The binder covers a largely hydrophobic surface on an ABC metal ion transporter from Actinomycetes, where helices and loops present tryptophans, leucines, prolines and a methionine, with several arginines alongside. Computed structures, not measurements, underlie every contact and outcome described here.

The target sequence is: MIIVRELTVRYPGASQPALDAVDAEFEPAAVTVLWGHNGSGKSTLLQVLAGTLPPTSGSVHGVRGSVAYVPQHTRVPELLPLTVRGAVEMGTWRRLGWWRRLGRDDRRSIENACARIGLDTLARRRFSDLSGGQRQRVLLAQAIVERADVVLLDEPATGLDAASRAVIDDVVAAEARRGAAVVMATHHEEHRALADRIVTLTNGRVDREREQAS

The starting design, a helical minibinder of 74 residues, is: MSRLKKRANEVLLWLAINTELFMQIRGKLGDEEEFNFLKEMAEKVAEAAKKGKEYEITDEELERLDKILRKYYR

This is the structural model for those sequences.
């Protein structure tokens, strides 16, 4: 279980902390929705959980194993020769080692992940030629093949049609069933239905009254 | 170039474009000299890639990269 205790984050020069004495828990084999408006501290909390942003004070415990982070936006140079399949394949390196040759089951896992996120026909396409939404789906496919212990998603499926959103939601639920601690940041009401638990952020503070009841 | 040197180009290329992953690795290394070496290698690979080429990783560079990358990739 991931435990966040009295977590405070203040960016240099900010008059108010982005997170203010946050207490939260994130269970394995569950989907926790981190819910709130833009600017409520959701991305800041994900960055702390990802290990990319040190807290100003407080602590984070229980982040173990591999952490997959799917950001809302990705910037990529145009001449990058990396293919979609090549990017998804990199997810296997955390589990199998960066030097190891892929076996038949690994190649099948990559193909299946591409198919599940609707990018199997684009496998030879350059990653740099994809739309922002397609790039986000590639990063999600990486998380699938990585079999990450913690999966962090920042506003996933934003800008996707309803069918594409349903595919992403199904993948999120499946990763939790596999045993991952899944944390999905969103401000959309429809995503609350995925949650086993809801952590609501308002102005950098947690409102713990809003837990998924049904 | 050997299979591992080609794979190292792929790893370094991905690090050059994935800031979140690069920062996760920095957190696990704890040694600024190791992180600076990794950063320099990523920059060399990215520069070669802009020209449509792979960076010619030396055997010494590969050995050092292997020790560093195993702290994150196993």
């Amino acid at each position: 279980m991931i435990i966040v205790r009295e977590l405070t984050v203040r960016y240099p020069g900010a008059s108010q902390p982005a997170l203010d004495a946050v207490d939260a828990e994130f269970e394995p084999a569950a989907v926790t929705v981190l819910w709130g408006h833009n600017g409520s501290g959701k991305s800041t909390l994900l960055q702390v959980l990802a290990g990319t942003l040190p807290p100003t004070s407080g602590s984070v415990h229980g982040v173990r194993g591999s952490v997959a982070y799917v950001p809302q936006h990705t910037r990529v140079p145009e001449l990058l020769p990396l293919t979609v399949r090549g990017a998804v394949e990199m997810g296997t390196w955390r589990r199998l080692g960066w030097w190891r040759r892929l076996g038949r089951d690994d190649r099948r896992s990559i193909e299946n992940a591409c198919a599940r996120i609707g990018l199997d026909t684009l496998a030879r396409r350059r990653f740099s030629d994809l739309s922002g939404g397609q790039r986000q789906r590639v990063l999600l496919a990486q998380a699938i093949v990585e079999r990450a212990d913690v999966v962090l998603l920042d506003e996933p499926a934003t800008g996707l049609d309803a069918a594409s959103r349903a595919v992403i939601d199904d993948v999120v639920a499946a990763e939790a069933r596999r045993g991952a601690a899944v944390v999905m940041a969103t401000h959309h009401e429809e995503h609350r239905a995925l949650a086993d638990r809801i952590v609501t952020l308002t102005n950098g503070r947690v409102d713990r009254e809003r837990e998924q009841a049904s | 170039m050997s299979r591992l040197k080609k794979r190292a180009n792929e790893v370094l290329l991905w690090l050059a474009i994935n800031t979140e992953l690069f920062m996760q690795i920095r957190g696990k290394l704890g040694d600024e000299e190791e992180f600076n070496f990794l950063k320099e290698m990523a920059e060399k690979v990215a520069e070669a890639a802009k020209k449509g080429k792979e960076y010619e990783i030396t055997d010494e560079e590969l050995e050092r990269l292997d020790k560093i990358l195993r702290k994150y990739y196993r």

Each step makes replacements in the parent, the best design so far. Replaced residues are always the binder's, and the partners they touch are the target's.

## Step 1

What happens with L4F, L13D and R74Q? In the first helix, L4 touches target W99 and L13 meets L80 and P81; terminal R74 hydrogen-bonds to the backbone of target R95.

The calculation disfavors the trio and finds no reliable placement for the binder. One plausible cause is aspartate's charge beside nonpolar partners.

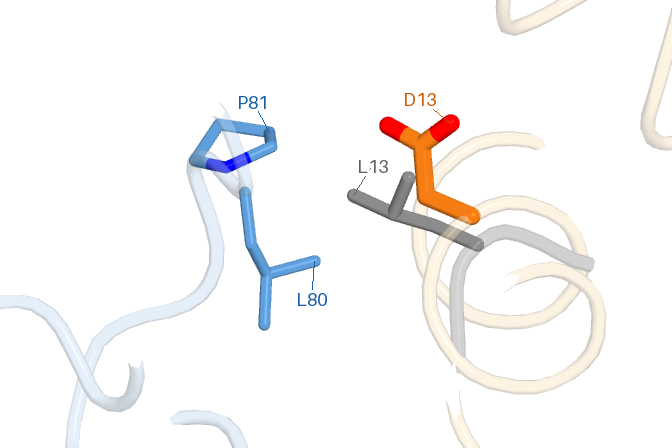
L13D is shown by target L80 and P81, with the old side chain gray, the new one orange and target residues blue. Throughout, dashed lines are the polar contacts of just the one model drawn; some don't hold up in repeat predictions, and the text doesn't count them.

## Step 2

How do L4I and D66A fare? L4 rests on target W99, while D66, in the fourth helix, lies against W98 and hydrogen-bonds to it.

The pair is predicted to be damaging. Both new residues touch W99, but alanine cannot keep the hydrogen bond, which may explain the loss.

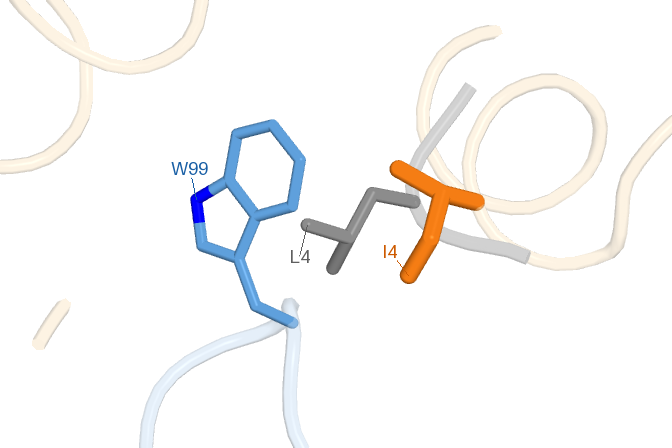
L4I is shown beside target W99.

## Step 3

What about R7V, L13Y and R70Y? First-helix R7 forms a salt bridge with target E89, lies along W93 and W98, and hydrogen-bonds to the backbone of W98 and R100. L13 meets target L80 and P81, and fourth-helix R70 touches W99.

This set is disfavored by the calculation. No dependable complex emerges, though valine is presumably too short and nonpolar to do arginine's work.

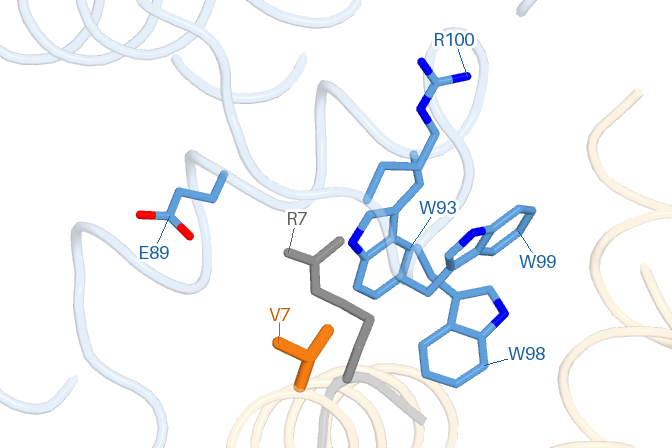
R7V appears with target E89, W93, W98, W99 and R100.

## Step 4

What follows from D66T and R74L? The old residues hydrogen-bond to target W98 and the R95 backbone, respectively.

The prediction is that they are damaging. Binder T66 touches W98 and W99, and L74 touches W99, but both hydrogen bonds vanish and binder Y73 leaves W98. The added packing apparently does not compensate.

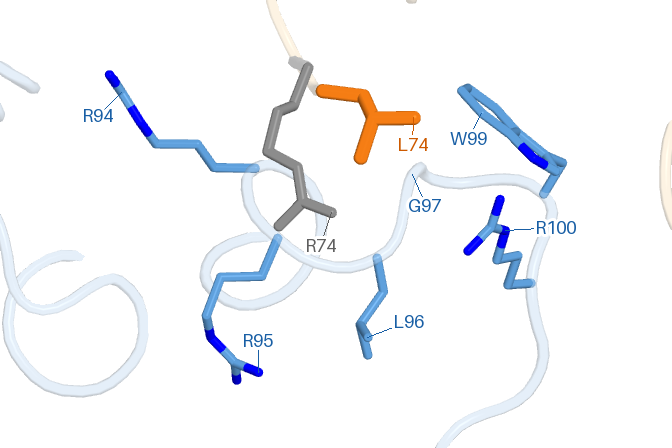
R74L is drawn near target R94, R95 and W99.

## Step 5

What does R3F do? Early in the first helix, R3 hydrogen-bonds to the backbone of target W99 and lies against R101, another positive residue.

The calculation favors the replacement, and it joins the parent. Phenylalanine gives up the hydrogen bond but keeps the R101 contact, probably gaining by removing charge repulsion.

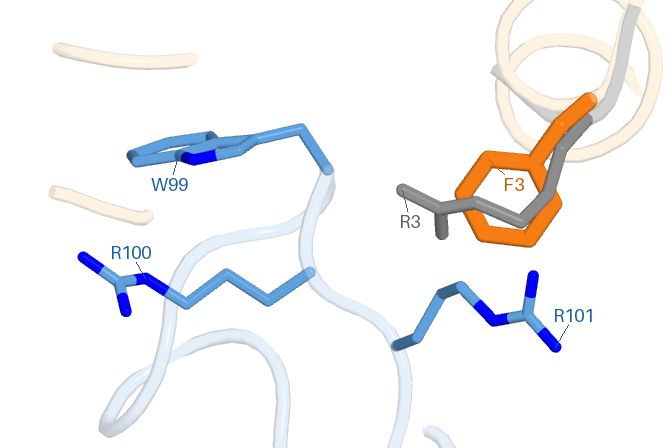
R3F is shown with target W99, R100 and R101.

## Step 6

How does the design respond to V11F, W14F and F22L? In the first helix, V11 touches target W93 and W98, and W14 sits among L82, A87, M90, F127, L139 and Q142. Second-helix F22 has no steady partner.

The combination is predicted to be strongly advantageous, and all three are carried forward. Binder F11 meets M90 and W93, F14 keeps its neighbors except F127, and L22 still lacks a steady contact. Shifting bulk from position 14 to 11 may seat the helix better, though no single replacement can be credited.

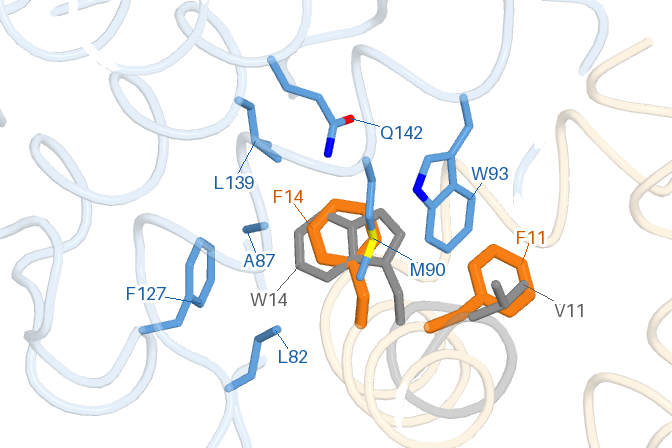
W14F and V11F appear among target L82, M90, W93, F127, L139 and Q142.

## Step 7

What is the effect of N36K? This third-helix residue has no lasting contact with the target.

It is predicted to be tolerated, without gain, so the parent stays. Lysine finds no partner either, which likely explains the indifference.

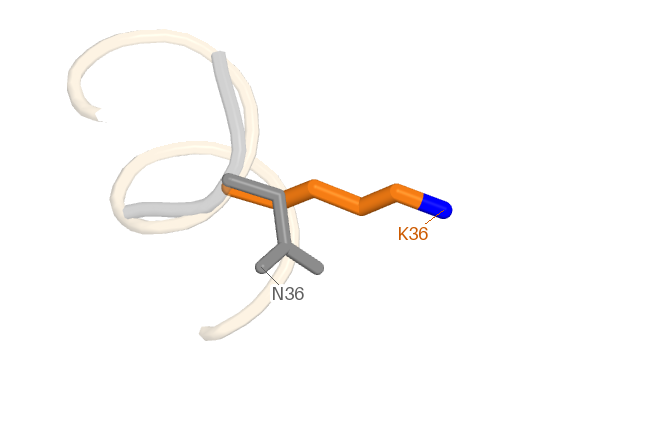
N36K is shown with no target residue near enough to draw.

## Step 8

What comes of R7F and K28G? R7 contacts target W93 and W98 and bonds to the loop backbone, while second-helix K28 lies near the like-charged target R94.

The calculation strongly disfavors the pair and cannot place the binder with confidence. Losing arginine's hydrogen bonds probably outweighs any relief of repulsion.

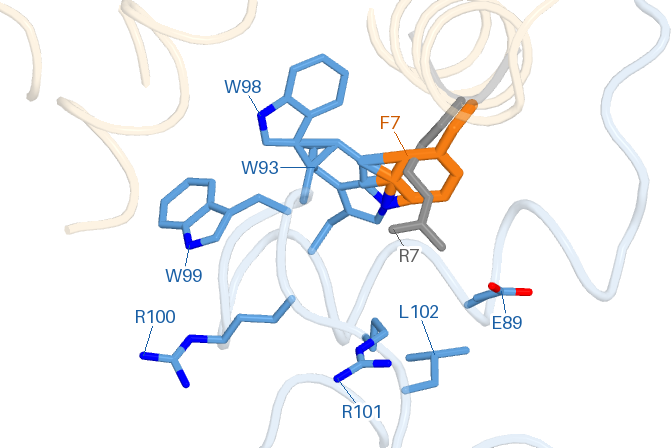
R7F is drawn with target E89, W93, W98 and R100.

## Step 9

Where do E10L and L13A lead? Both are in the first helix, where E10 only grazes target L82 and M90, and L13 meets L80 and P81.

Together they are favored by the calculation and enter the parent. Binder L10 settles against G86, M90 and W93, A13 keeps both partners, and R7 regains its salt bridge with target E89. Either added hydrophobic contact or reduced crowding could be responsible.

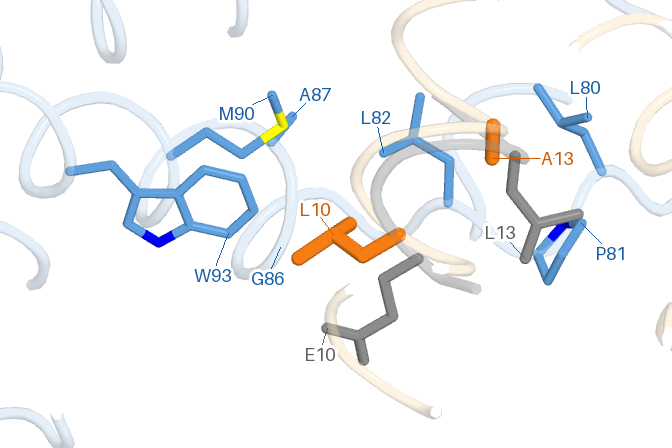
E10L and L13A appear with target L80, P81, G86, M90 and W93.

## Step 10

How does Q24M perform? Q24, in the second helix, hydrogen-bonds to the backbone of target V67.

The calculation sees little difference, and the parent is kept. Methionine touches target A50, T52 and V67, seemingly an even trade of a hydrogen bond for packing.

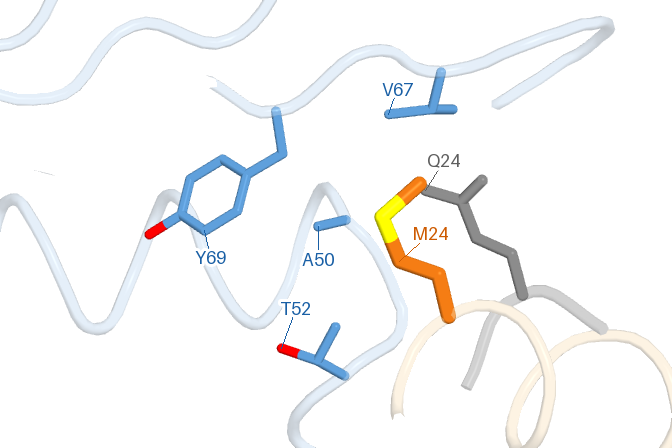
Q24M is shown with target A50, T52, V67 and Y69.

## Step 11

What changes with R7K? R7 pairs with target E89, lies along W93 and W98, and bonds to the backbone of W98 and R100.

Lysine is predicted to be tolerated, but is not adopted. It keeps all of these except the salt bridge, suggesting that the tryptophan packing and backbone bonds matter more.

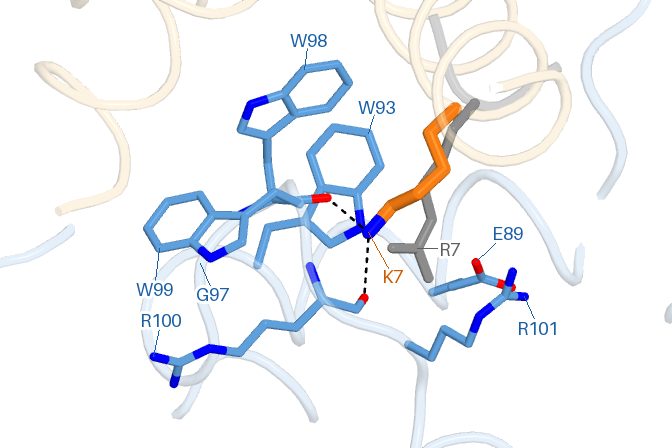
R7K is drawn beside target E89, W93, W98 and R100.

## Step 12

What do L10E, I17V and A46V bring? L10 touches target G86, M90 and W93; first-helix I17 meets target T74, V76, L82 and F127; third-helix A46 brushes P77 and L80.

The computed outcome is neutral, leaving the parent in place. Binder E10 touches L82 and hydrogen-bonds to T83, V17 retains V76 and F127, and V46 reaches P77. Gains and losses may cancel.

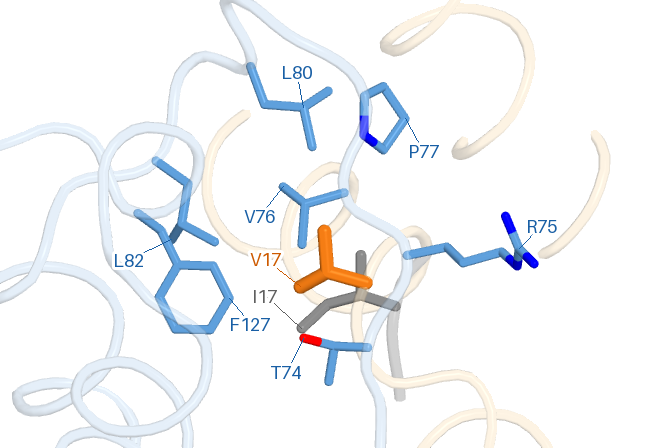
I17V appears with target T74, V76, L82 and F127.

## Step 13

What results from F14Y, Q24F and Y73V? F14 sits among target L82, M90, L139 and Q142, and Q24 bonds to target V67. Y73, in the binder's closing loop, contacts W93, R94 and W98.

The set is predicted to be severely damaging. Binder Y14 gains a hydrogen bond to Q142, but F24 only skims the surface and V73 retains just R94. Lost tryptophan contact is a plausible contributor.

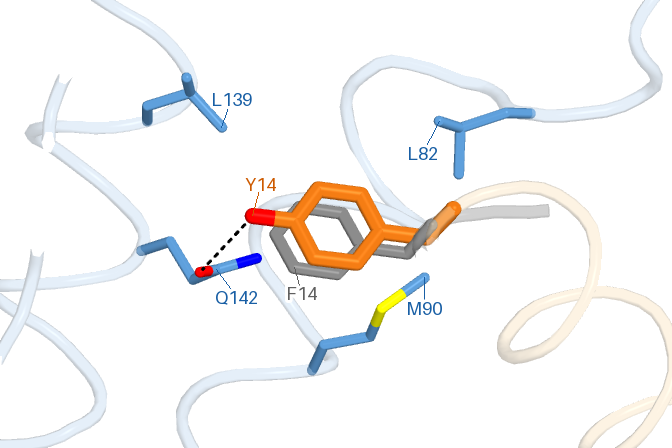
F14Y is shown among target L82, M90, L139 and Q142.

## Step 14

What does L10E do alone? The leucine rests against target G86, M90 and W93.

Glutamate is predicted to be tolerated, and the parent keeps leucine. Binder E10 touches L82 and hydrogen-bonds to the side chain and backbone of T83, perhaps offsetting the lost packing. This hints that L13A mattered more in step 9.

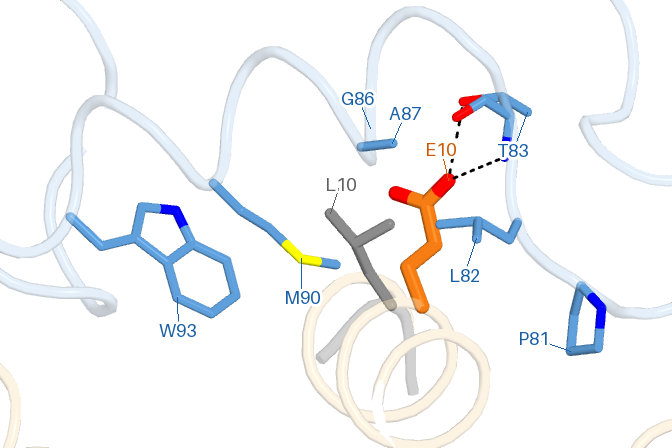
L10E is drawn with target L82, T83, G86, M90 and W93.

## Step 15

How do I17D, E20T and Y72E turn out? I17 meets target T74, V76, L82 and F127; second-helix E20 touches target T52 and Y69; fourth-helix Y72 hydrogen-bonds to R94.

They are heavily disfavored by the calculation. No trustworthy arrangement is found, so the cause is uncertain, but burying aspartate in a mostly hydrophobic patch is likely costly.

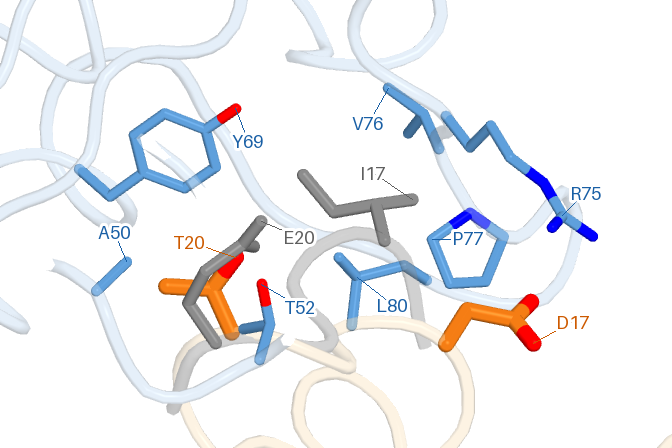
I17D and E20T appear near target T52, Y69, V76, P77 and L80.

## Step 16

What happens under F3Y, R7D and Q24F? F3 lies against target R100 and R101, R7 engages E89, W93, W98 and the loop backbone, and Q24 bonds to target V67.

The predicted damage is large. Binder Y3 bonds to the W99 backbone and F24 touches target A50. Binder D7 still meets both tryptophans but loses the backbone bonds and brings negative charge near E89, the likeliest problem.

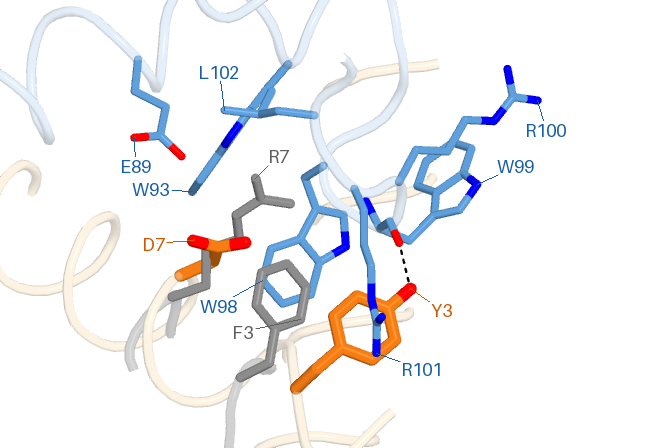
R7D and F3Y are shown with target E89, W93, W98, W99 and R101.

## Step 17

What does Y73I do by itself? The tyrosine lies against target W93, R94 and W98.

This single replacement is strongly disfavored by the calculation. Isoleucine touches only R94, as valine does in step 13, suggesting that short branched side chains cannot match the ring's reach to the tryptophans.

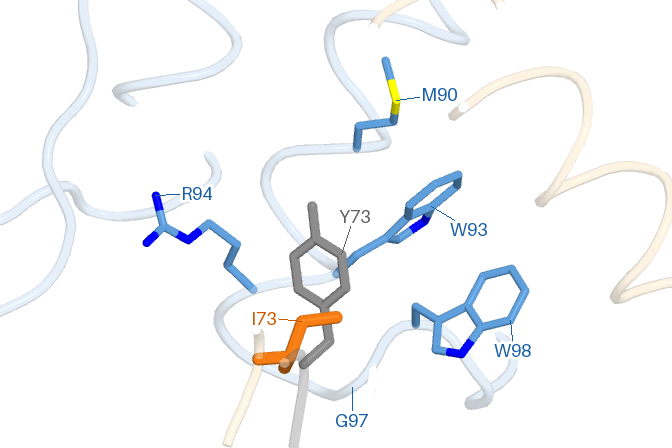
Y73I is drawn with target W93, R94 and W98.

## Step 18

How do F11L and F14W compare with the parent? F11 touches target W93, and F14 sits among L82, M90, L139 and Q142.

The pair is predicted to be highly damaging. Binder L11 keeps W93, and W14 adds A87 and F127, so the contacts offer no clear explanation. Together with step 6, the result suggests that paired phenylalanines fit this surface better.

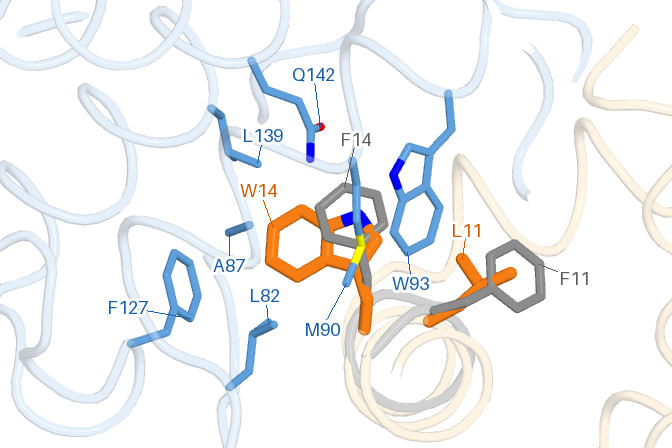
F14W and F11L appear among target L82, A87, M90, W93, F127 and L139.

## The resulting design

The best design is the parent from step 9, carrying R3F, E10L, V11F, L13A, W14F and F22L. The calculation strongly favors it over the start and models its interface with confidence.

Its sequence is: MSFLKKRANLFLAFLAINTELLMQIRGKLGDEEEFNFLKEMAEKVAEAAKKGKEYEITDEELERLDKILRKYYR

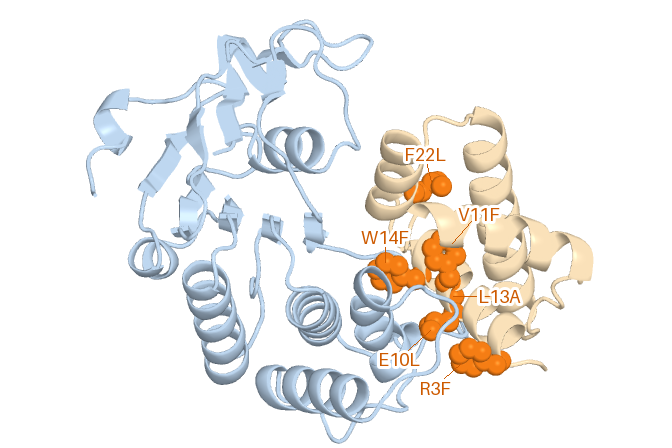
The whole final complex shows the target in pale blue, the binder in pale orange and the side chains that differ from the start as orange spheres.

What does this target want from a binder? The predictions favor an interface carried by the first helix, with the binder's far end helping to enclose target W93 and W98. They favor a long positive side chain at binder position 7, phenylalanines together at 11 and 14, and tyrosine over a short branched residue at 73. Phenylalanine is preferred to arginine at 3, beside target R101. Less directly, they support alanine at 13, a hydrophobic residue at 17 and a hydrogen-bonding aspartate at 66. Position 10 accepts leucine or glutamate, and 24 accepts glutamine or methionine.

The clearest thing to avoid is losing the tryptophan contacts at position 73. The predictions also argue against aspartate at 7, 13 or 17 and nonpolar residues at 7, although each of these appears only alongside other replacements.